Mutational steps in a nanobody designed against PTS sugar transporter subunit IIA

The target was PTS sugar transporter subunit IIA from the FCB group, possibly one domain of it: MVRLSPYLQKGFIRFELETRVDPPEEEDYDPIKHVARVKEALIGEIADLLSATGHVANRNKLFLDLWNREKKASTAVGHGIAIPHIRTRQVKDVLLGFARSTEGYEFAAPDGEKVHFFVVIVGPSFDPDMYLKIYKAVAEMFRYDGVREKLADTWTEGEIYRLFDGK

The starting nanobody, numbered sequentially along its chain, was: EVQLLESGGGLVQPGGSLRLSCAASGRITFFFSMAWFRQAPGKERELVSEINFIDYTKYADSVKGRFTISRDNSKNTLYLQMNSLKPEDTAVYYCNARDNLGNDPEDYWGQGTLVTVSS

A model of the two together, with the target as the first chain:
């Protein structure tokens, strides 16, 4: 099992996501369009966080790659978890990020629940091997009992790193 | 390429039980969501149950409490335990696997197994 902490970007551990999207006036309200607006704004914040690491060639192309992937099928997996992911020409190595939201976001999850935990995986298009190993390790991390509760209760980067390494 | 092979269908009386199996082979990984769909004659294919890689399960309202989905990742096999079967459960049951890992998600389907619930 590959260790996750070497790929977890210090600039992308966000204990509370900042995205806010107000719904339109009741007469113009369309819940499907509103969820899409929320998801697009969140992907924008994610692209900004990834770009701030210094490892992204073009923030806007990365945003489009992530958003286009999200539009094809939600990357929410249920139980309050989403794993936004893409392979793109905008990075040279796998980048892993963690973010959470206390209130949660409508993210078109298969169980209809709001998403509180975002684990973002971006890898180079030319070398899928490490990307696949990291994705597997992230998926297996969420199968351990109590991982979500621990991720919700921690406020230090050190504890996040330990949790991503299975400690 | 993923290949799916269903088994376990047959004729059963109302109130009876059947267990369907779906053996998956090829480049399947445990990231795949797997599901059972069914199609009765003259009707559209409908979701019966789904299980994803973190074992979240979903059931159609018409089967809740009677059907149980499960998977054995060591054997790459999906199961559907069907109890208290009714005539309206008569359909061809299809296994589905969905690869959400790539940039373009893709569905794979089995050929189906027939379940007939009749007196």
């Amino acid at each position: 099992m590959v260790r996750l902490s070497p790929y977890l970007q210090k600039g992308f551990i966000r204990f509370e996501l900042e995205t806010r999207v107000d719904p339109p006036e009741e007469e113009d309200y369309d819940p499907i369009k509103h969820v899409a607006r929320v998801k697009e704004a969140l992907i924008g914040e994610i692209a900004d966080l990834l770009s701030a690491t210094g490892h992204v060639a073009n923030r806007n192309k990365l945003f489009l790659d992530l958003w286009n992937r999200e539009k094809k099928a939600s990357t929410a997996v249920g139980h309050g978890i989403a794993i936004p992911h893409i392979r793109t020409r905008q990075v040279k190595d796998v980048l892993l990020g963690f973010a959470r939201s206390t209130e949660g976001y409508e993210f078109a999850a298969p169980d209809g629940e709001k998403v509180h935990f975002f684990v973002v995986i971006v890898g180079p298009s030319f070398d899928p091997d490490m990307y696949l190993k990291i994705y597997k390790a992230v998926a297996e991390m969420f199968r351990y009992d109590g991982v979500r509760e621990k991720l919700a209760d921690t406020w230090t980067e050190g504890e996040i790193y330990r949790l991503f390494d299975g400690k | 390429e993923v290949q799916l092979l269903e088994s376990g269908g047959g004729l059963v009386q109302p109130g009876g039980s059947l267990r369907l199996s779906c053996a998956a082979s090829g480049r399947i990984t445990f990231f795949f969501s797997m599901a059972w769909f069914r199609q009765a004659p003259g009707k559209e294919r409908e979701l019966v149950s789904e299980i994803n890689f973190i074992d979240y399960t979903k059931y159609a309202d018409s089967v809740k409490g009677r059907f149980t989905i499960s998977r054995d990742n060591s054997k790459n096999t999906l199961y559907l335990q069907m109890n208290s079967l009714k005539p309206e459960d008569t359909a061809v049951y299809y296994c589905n696997a969905r690869d959400n890992l790539g940039n373009d998600p893709e569905d794979y389907w089995g050929q189906g197994t027939l379940v007939t619930v009749s007196s």

All structures and effects on binding described here were a prediction model's presumably reasonable estimates, and none was measured.

Step 1 introduced Phe30Ser/Asn103Ser/Pro105Asp into the nanobody. Phe30, in CDR1, had rested on target Lys136 and Glu140. In CDR3, Asn103 had touched target Ile86 and made backbone hydrogen bonds with Lys72 and Arg87, while Pro105 lay against target Arg69, Lys72 and Ala73. The variant ranked far lower than the starting design, which remained the incumbent. It could not be placed reliably on the target, so its contacts offered no explanation.

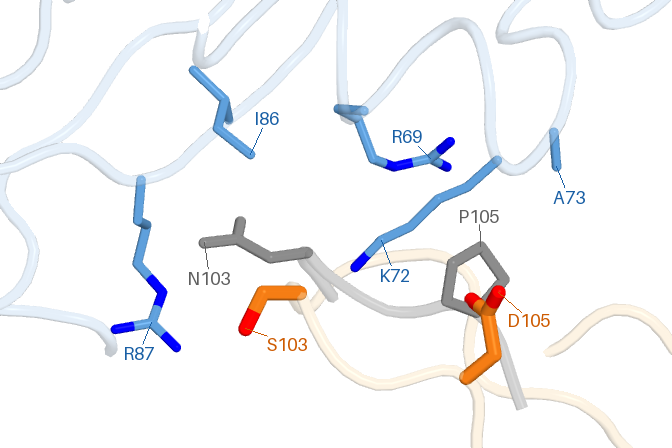
Asn103Ser and Pro105Asp are shown with old side chains in gray, new ones in orange, and target residues including Lys72, Ile86 and Arg87 in blue. Here and below, any dashes link polar atoms that lie close in one sampled model; some don't hold up in repeat predictions, and the text doesn't count them.

Step 2 tested Phe53Trp/Tyr56Glu/Asp104Asn. In CDR2, Phe53 had contacted target Val77, Ile83 and Ala139 and made a backbone hydrogen bond to Arg143, and Tyr56 had leaned on target His79 and Asp111. Asp104 had formed a salt bridge with target Lys72. This design ranked worse, and its binding geometry was uncertain. Tryptophan may have been too bulky, or glutamate repelled by target Asp111.

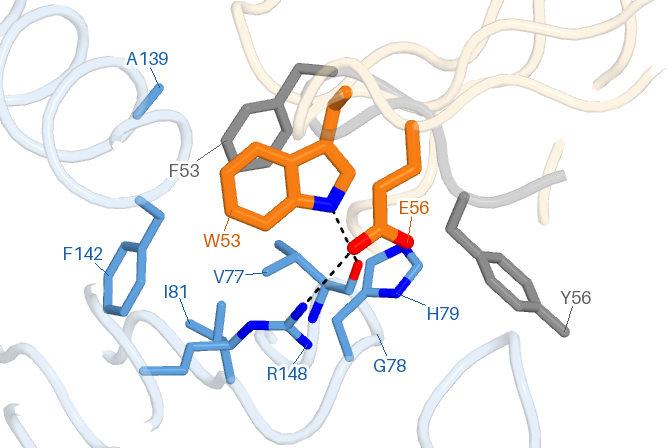
Phe53Trp and Tyr56Glu are shown with target Val77, His79, Ala139 and Phe142.

Step 3 combined Tyr56Trp/Gly102Asp/Asn103Arg, changing the ring beside target His79, a glycine whose backbone bonded to target Arg69, and the asparagine at target Ile86. A weaker binder was expected. No dependable complex emerged, although an arginine near target Lys72 and Arg87 could plausibly have been repelled.

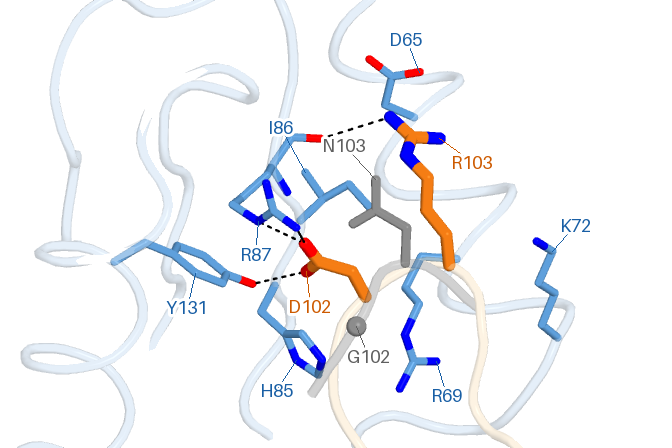
Asn103Arg and Gly102Asp are shown with target Arg69, Lys72, Ile86 and Arg87.

Step 4 made Asn100Trp/Gly102Arg/Pro105Leu in CDR3. Asn100 had made backbone hydrogen bonds to target Arg69 and His85, and Gly102 and Pro105 had also met Arg69. The design ranked far worse, again without a trustworthy placement. Three larger side chains, one positively charged, may have fitted poorly against this basic patch.

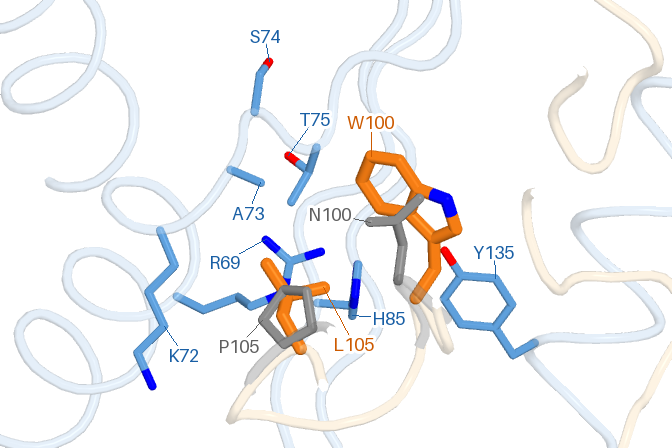
Asn100Trp and Pro105Leu are shown with target Arg69, Lys72, Ala73 and His85.

Step 5 applied Phe53Leu/Gly102Thr/Asp104Thr to the ring near target Val77 and the CDR3 residues paired with target Arg69 and Lys72. It ranked higher and became the incumbent. Leu53 kept target Val77, Ala139 and the bond to Arg143, exchanging Ile83 for Tyr135. Thr102 preserved the backbone bond to target Arg69, and Thr104 hydrogen-bonded to Lys72. Nanobody Phe30 and Asp55 also settled against target Arg143, though Phe31 and Ile54 lost some packing. A smaller residue at 53 may have seated the loops better, but the three mutations were not tested separately.

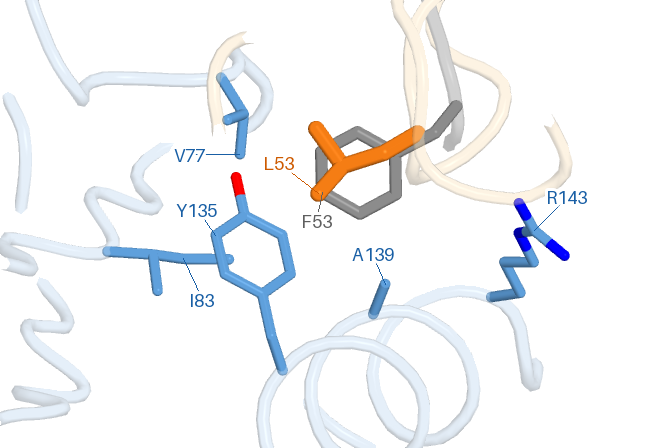
Phe53Leu is shown with target Val77, Ile83, Tyr135, Ala139 and Arg143.

In step 6, the mutations were Phe30Asp/Asn52Lys/Asn100Asp. Phe30 had covered target Lys136, Glu140 and Arg143, Asn52 had hydrogen-bonded to the backbone of target Val77, and Asn100 had engaged target Arg69 and His85. The predicted result was a much weaker binder. Asp100 retained its backbone bonds, and Asp30 gained a salt bridge to target Arg143 but sat near the like-charged Glu140. Lys52 touched target Pro110 and no longer bonded to Val77. The repulsion and the lost bond probably outweighed the new ion pair.

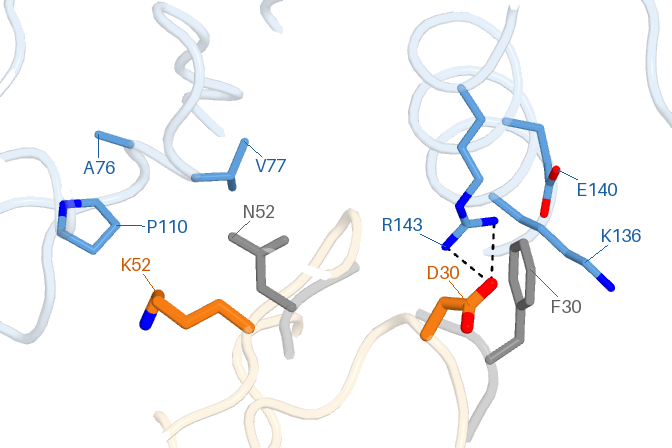
Phe30Asp and Asn52Lys are shown with target Val77, Pro110, Glu140 and Arg143.

Step 7 examined Asp55Glu/Tyr56His/Asn103Tyr. Asp55 had lain against target Arg143, Tyr56 against His79, Pro110 and Asp111, and Asn103 against Ile86. The variant ranked far below the incumbent. Glu55 formed a salt bridge with target Arg143 and His56 hydrogen-bonded to target Asp111, but Tyr103 lost both bonds to target Lys72 and Arg87. Thr102 and Pro105 also lost their contacts with target Arg69, suggesting that the large ring had displaced CDR3.

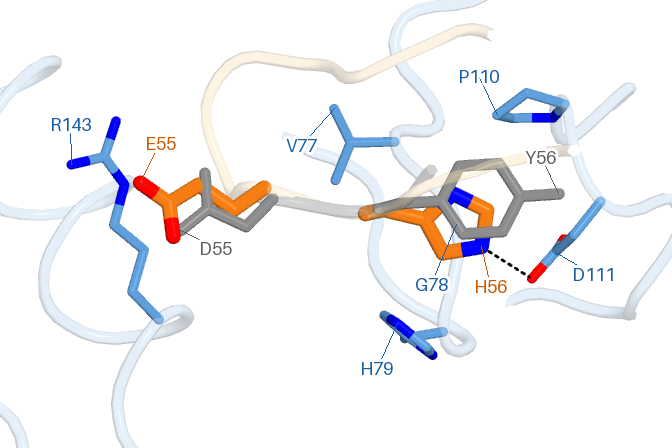
Tyr56His and Asp55Glu are shown with target His79, Pro110, Asp111 and Arg143.

Step 8 paired Asp55Gly/Asn103Asp, at the residues facing target Arg143 and the Ile86–Arg87 strand, respectively. This too ranked far lower. Gly55 hardly reached target Arg143. Asp103 kept the backbone bond to target Lys72 but left the strand, while Thr104 and Pro105 lost their hold on Lys72. Aspartate lacks the amide NH2 with which asparagine can donate a hydrogen bond to a backbone carbonyl, which may explain why so similar a shape did not substitute.

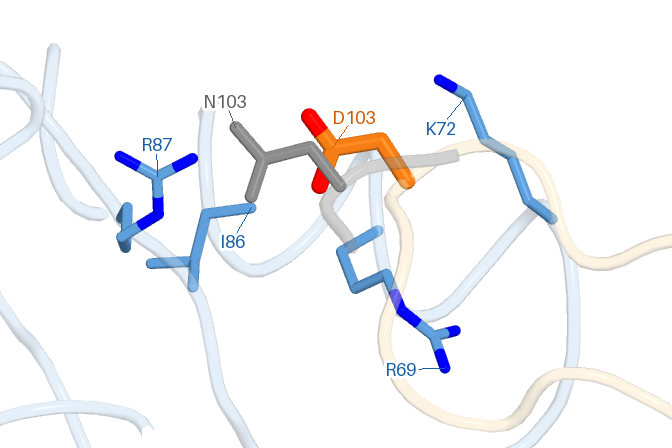
Asn103Asp is shown with target Arg69, Lys72, Ile86 and Arg87.

Step 9 tried Leu53Val/Thr104Asp. Leu53 had touched target Val77, Tyr135 and Ala139, and Thr104 had hydrogen-bonded to target Lys72. The design was expected to be a stronger binder and replaced the incumbent. Val53 gave up target Val77 but kept its other contacts, including the backbone bond to Arg143, and Asp104 restored the original salt bridge to Lys72. Charge pairing was a plausible source of the gain, although valine may have contributed.

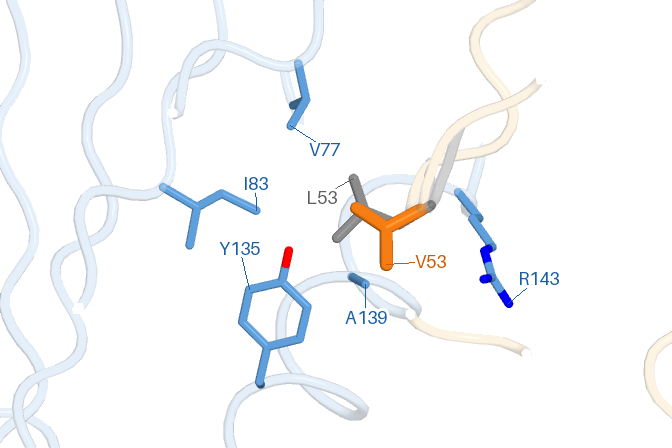
Leu53Val is shown with target Val77, Tyr135, Ala139 and Arg143.

Step 10 introduced Ile54Trp/Asn103Asp. Ile54 had nestled among target Val77, Ala139 and Phe142, and Asn103 had bridged target Lys72 and Arg87. The ranking was far worse, and the model found no convincing pose. Tryptophan may have overfilled the hydrophobic site, but Asp103 had already accompanied a large drop in step 8.

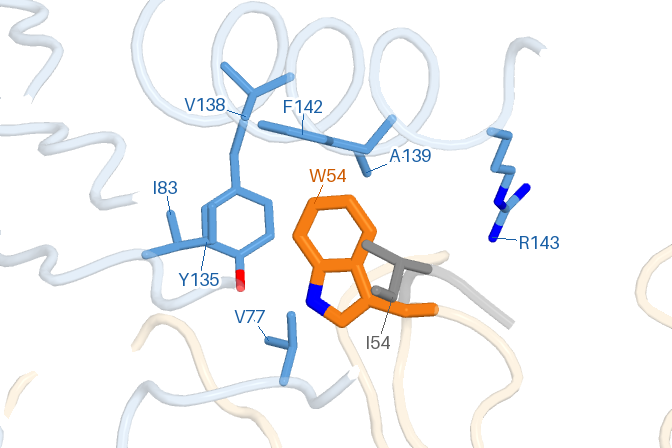
Ile54Trp is shown with target Val77, Ala139, Phe142 and Arg143.

Step 11 tested Lys58Ile/Thr102Gly/Glu106Tyr. Lys58, in CDR2, had only grazed target Pro110, Thr102 had bonded to target Arg69, and Glu106 had no consistent partner. The ranking was essentially unchanged, and the incumbent was retained. Ile58 lay against target Pro110 and Asp111, Gly102 kept the backbone bond, and Tyr106 found no lasting contact. Tyr56 gained a hydrogen bond to target Asp111 but left Pro110, and Val53 left target Tyr135, so gains and losses may have cancelled.

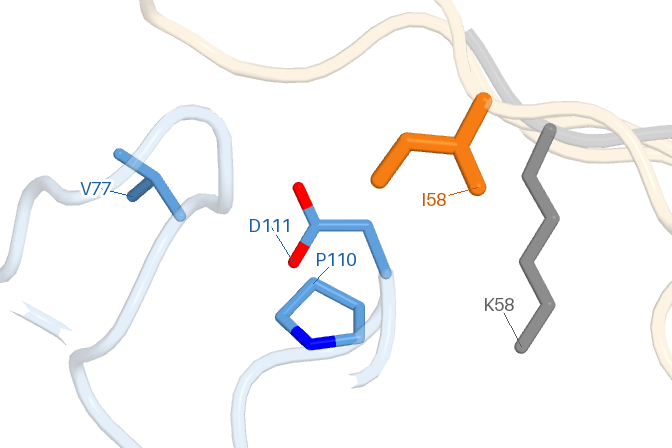
Lys58Ile is shown with target Val77, Pro110 and Asp111.

Step 12 made Val53Ile/Ile54Val/Asp55Ser in CDR2. Val53 and Ile54 had shared the target's hydrophobic surface around Ala139, and Asp55 had formed a salt bridge with target Arg143. The variant ranked lower. Ile53 and Val54 kept the same partners as their predecessors, whereas Ser55 made little contact with target Arg143. Loss of the salt bridge was the likeliest cause.

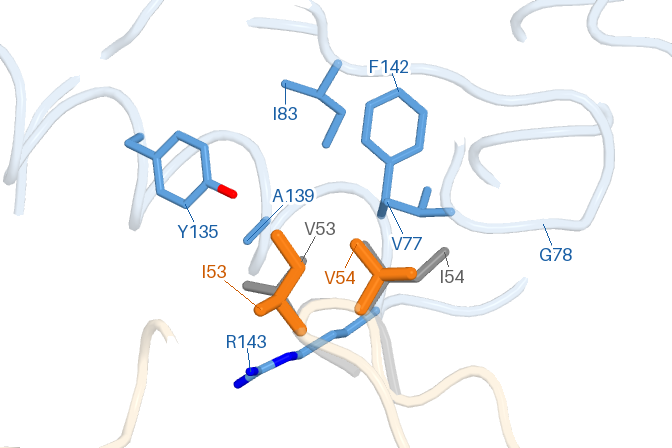
Ile54Val and Val53Ile are shown with target Val77, Tyr135, Ala139 and Phe142.

In step 13, Asn52Asp/Tyr56Asn/Pro105Ala replaced the residues bonded to target Val77, lying across target His79, Pro110 and Asp111, and resting on target Arg69 and Lys72. The design was expected to bind much more weakly. Its position on the target was unresolved, though losing a hydrogen-bond donor, an aromatic face and a loop-stiffening proline could each have mattered.

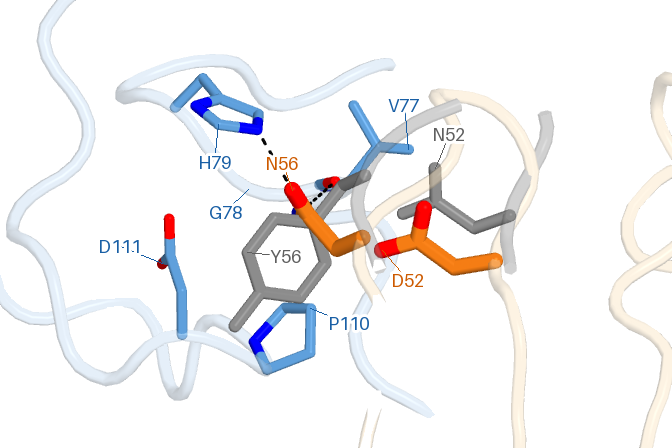
Tyr56Asn and Asn52Asp are shown with target Val77, His79, Pro110 and Asp111.

Step 14 combined Ile28Pro/Phe30Gln/Lys58Ile. Ile28, in CDR1, had no regular target contact, Phe30 had lain on target Lys136 and Arg143, and Lys58 had brushed target Pro110. This variant ranked better and was carried forward. Pro28 had no steady partner either, Gln30 kept only a backbone bond to target Arg143, and Ile58 contacted target Pro110 and Asp111. Nanobody Phe31 gained target Ala139, Glu140 and Arg143 while leaving Tyr135, and Val53 lost its packing. Because Ile58 had brought no net gain in step 11, a reshaped CDR1 was a plausible, though unproven, explanation.

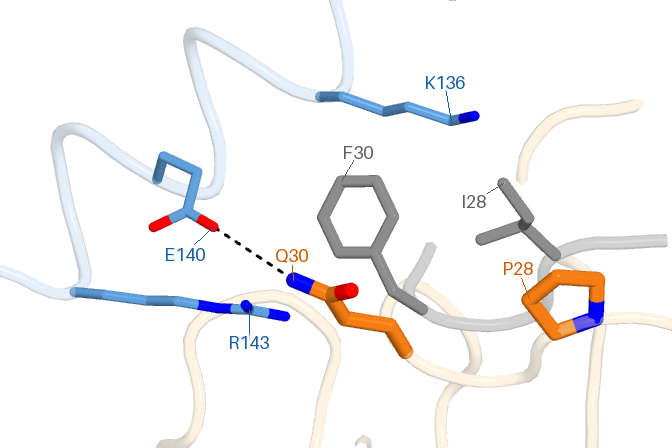
Phe30Gln and Ile28Pro are shown with target Lys136, Glu140 and Arg143.

Step 15 applied Phe31Lys/Ile54Leu/Tyr56Thr. Phe31 had spanned the target helix from Lys136 to Arg143, Ile54 had met target Val77, Ala139 and Phe142, and Tyr56 had contacted target Gly78, His79 and Asp111. It ranked far lower. Lys31 had no stable partner, Leu54 lost target Phe142, and Thr56 retained only His79. Gln30 and Val53 also lost their backbone bonds to target Arg143. Removing two aromatic rings probably loosened both CDR1 and CDR2.

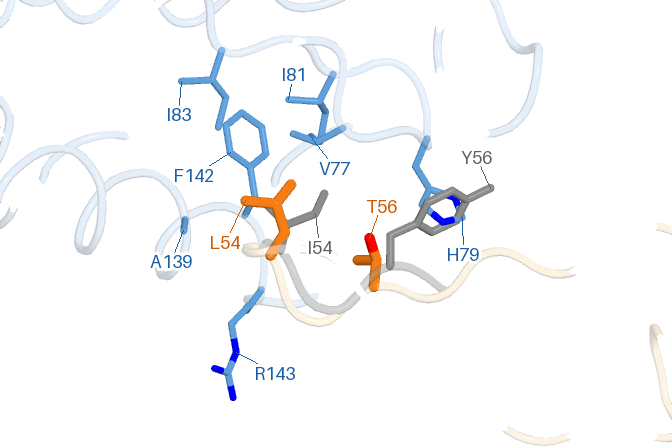
Ile54Leu and Tyr56Thr are shown with target Val77, His79, Ala139 and Phe142.

The best design came from step 14 and carried Ile28Pro/Phe30Gln/Phe53Val/Lys58Ile/Gly102Thr. It ranked far higher than the start and had a confidently predicted interface, although its framework Arg71 sat near the like-charged target Arg143.

Its sequence was: EVQLLESGGGLVQPGGSLRLSCAASGRPTQFFSMAWFRQAPGKERELVSEINVIDYTIYADSVKGRFTISRDNSKNTLYLQMNSLKPEDTAVYYCNARDNLTNDPEDYWGQGTLVTVSS

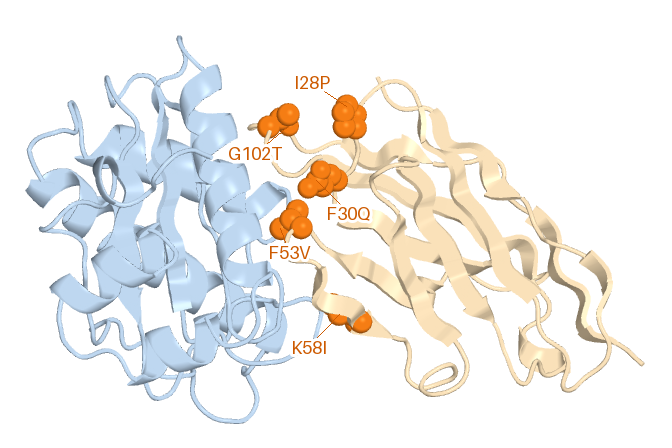
The whole final complex is shown with the target in pale blue, the nanobody in pale orange and side chains that differ from the start as orange spheres.

Overall, the predictions favored a binder with hydrophobic residues along the target's Tyr135–Arg143 helix and polar partners for its basic side chains, although no mutation was tested alone. In CDR1 and CDR2, this meant an aromatic Phe31 on that helix, a compact aliphatic residue at 53, Ile54 against target Val77 and Phe142, and an acidic Asp55 at target Arg143. Asn52 supplied a hydrogen bond to the backbone of target Val77, and Tyr56 a ring over target His79 and Asp111. Position 30 did not need to be aromatic, and 58 accepted isoleucine.

In CDR3, the favored pattern was Asn100 and a small residue at 102 making backbone bonds to target Arg69, Leu101 on target Leu132 and Tyr135, Asn103 at the Ile86–Arg87 strand, and Asp104 and Pro105 at target Lys72. The predictions argued against tryptophan in CDR2, bulky or positive residues near target Arg69 and Lys72, and an acid beside target Glu140. Every design that replaced nanobody Asn52, Ile54, Asp55, Tyr56, Asn103 or Pro105 ranked lower, even when the replacement was chemically similar.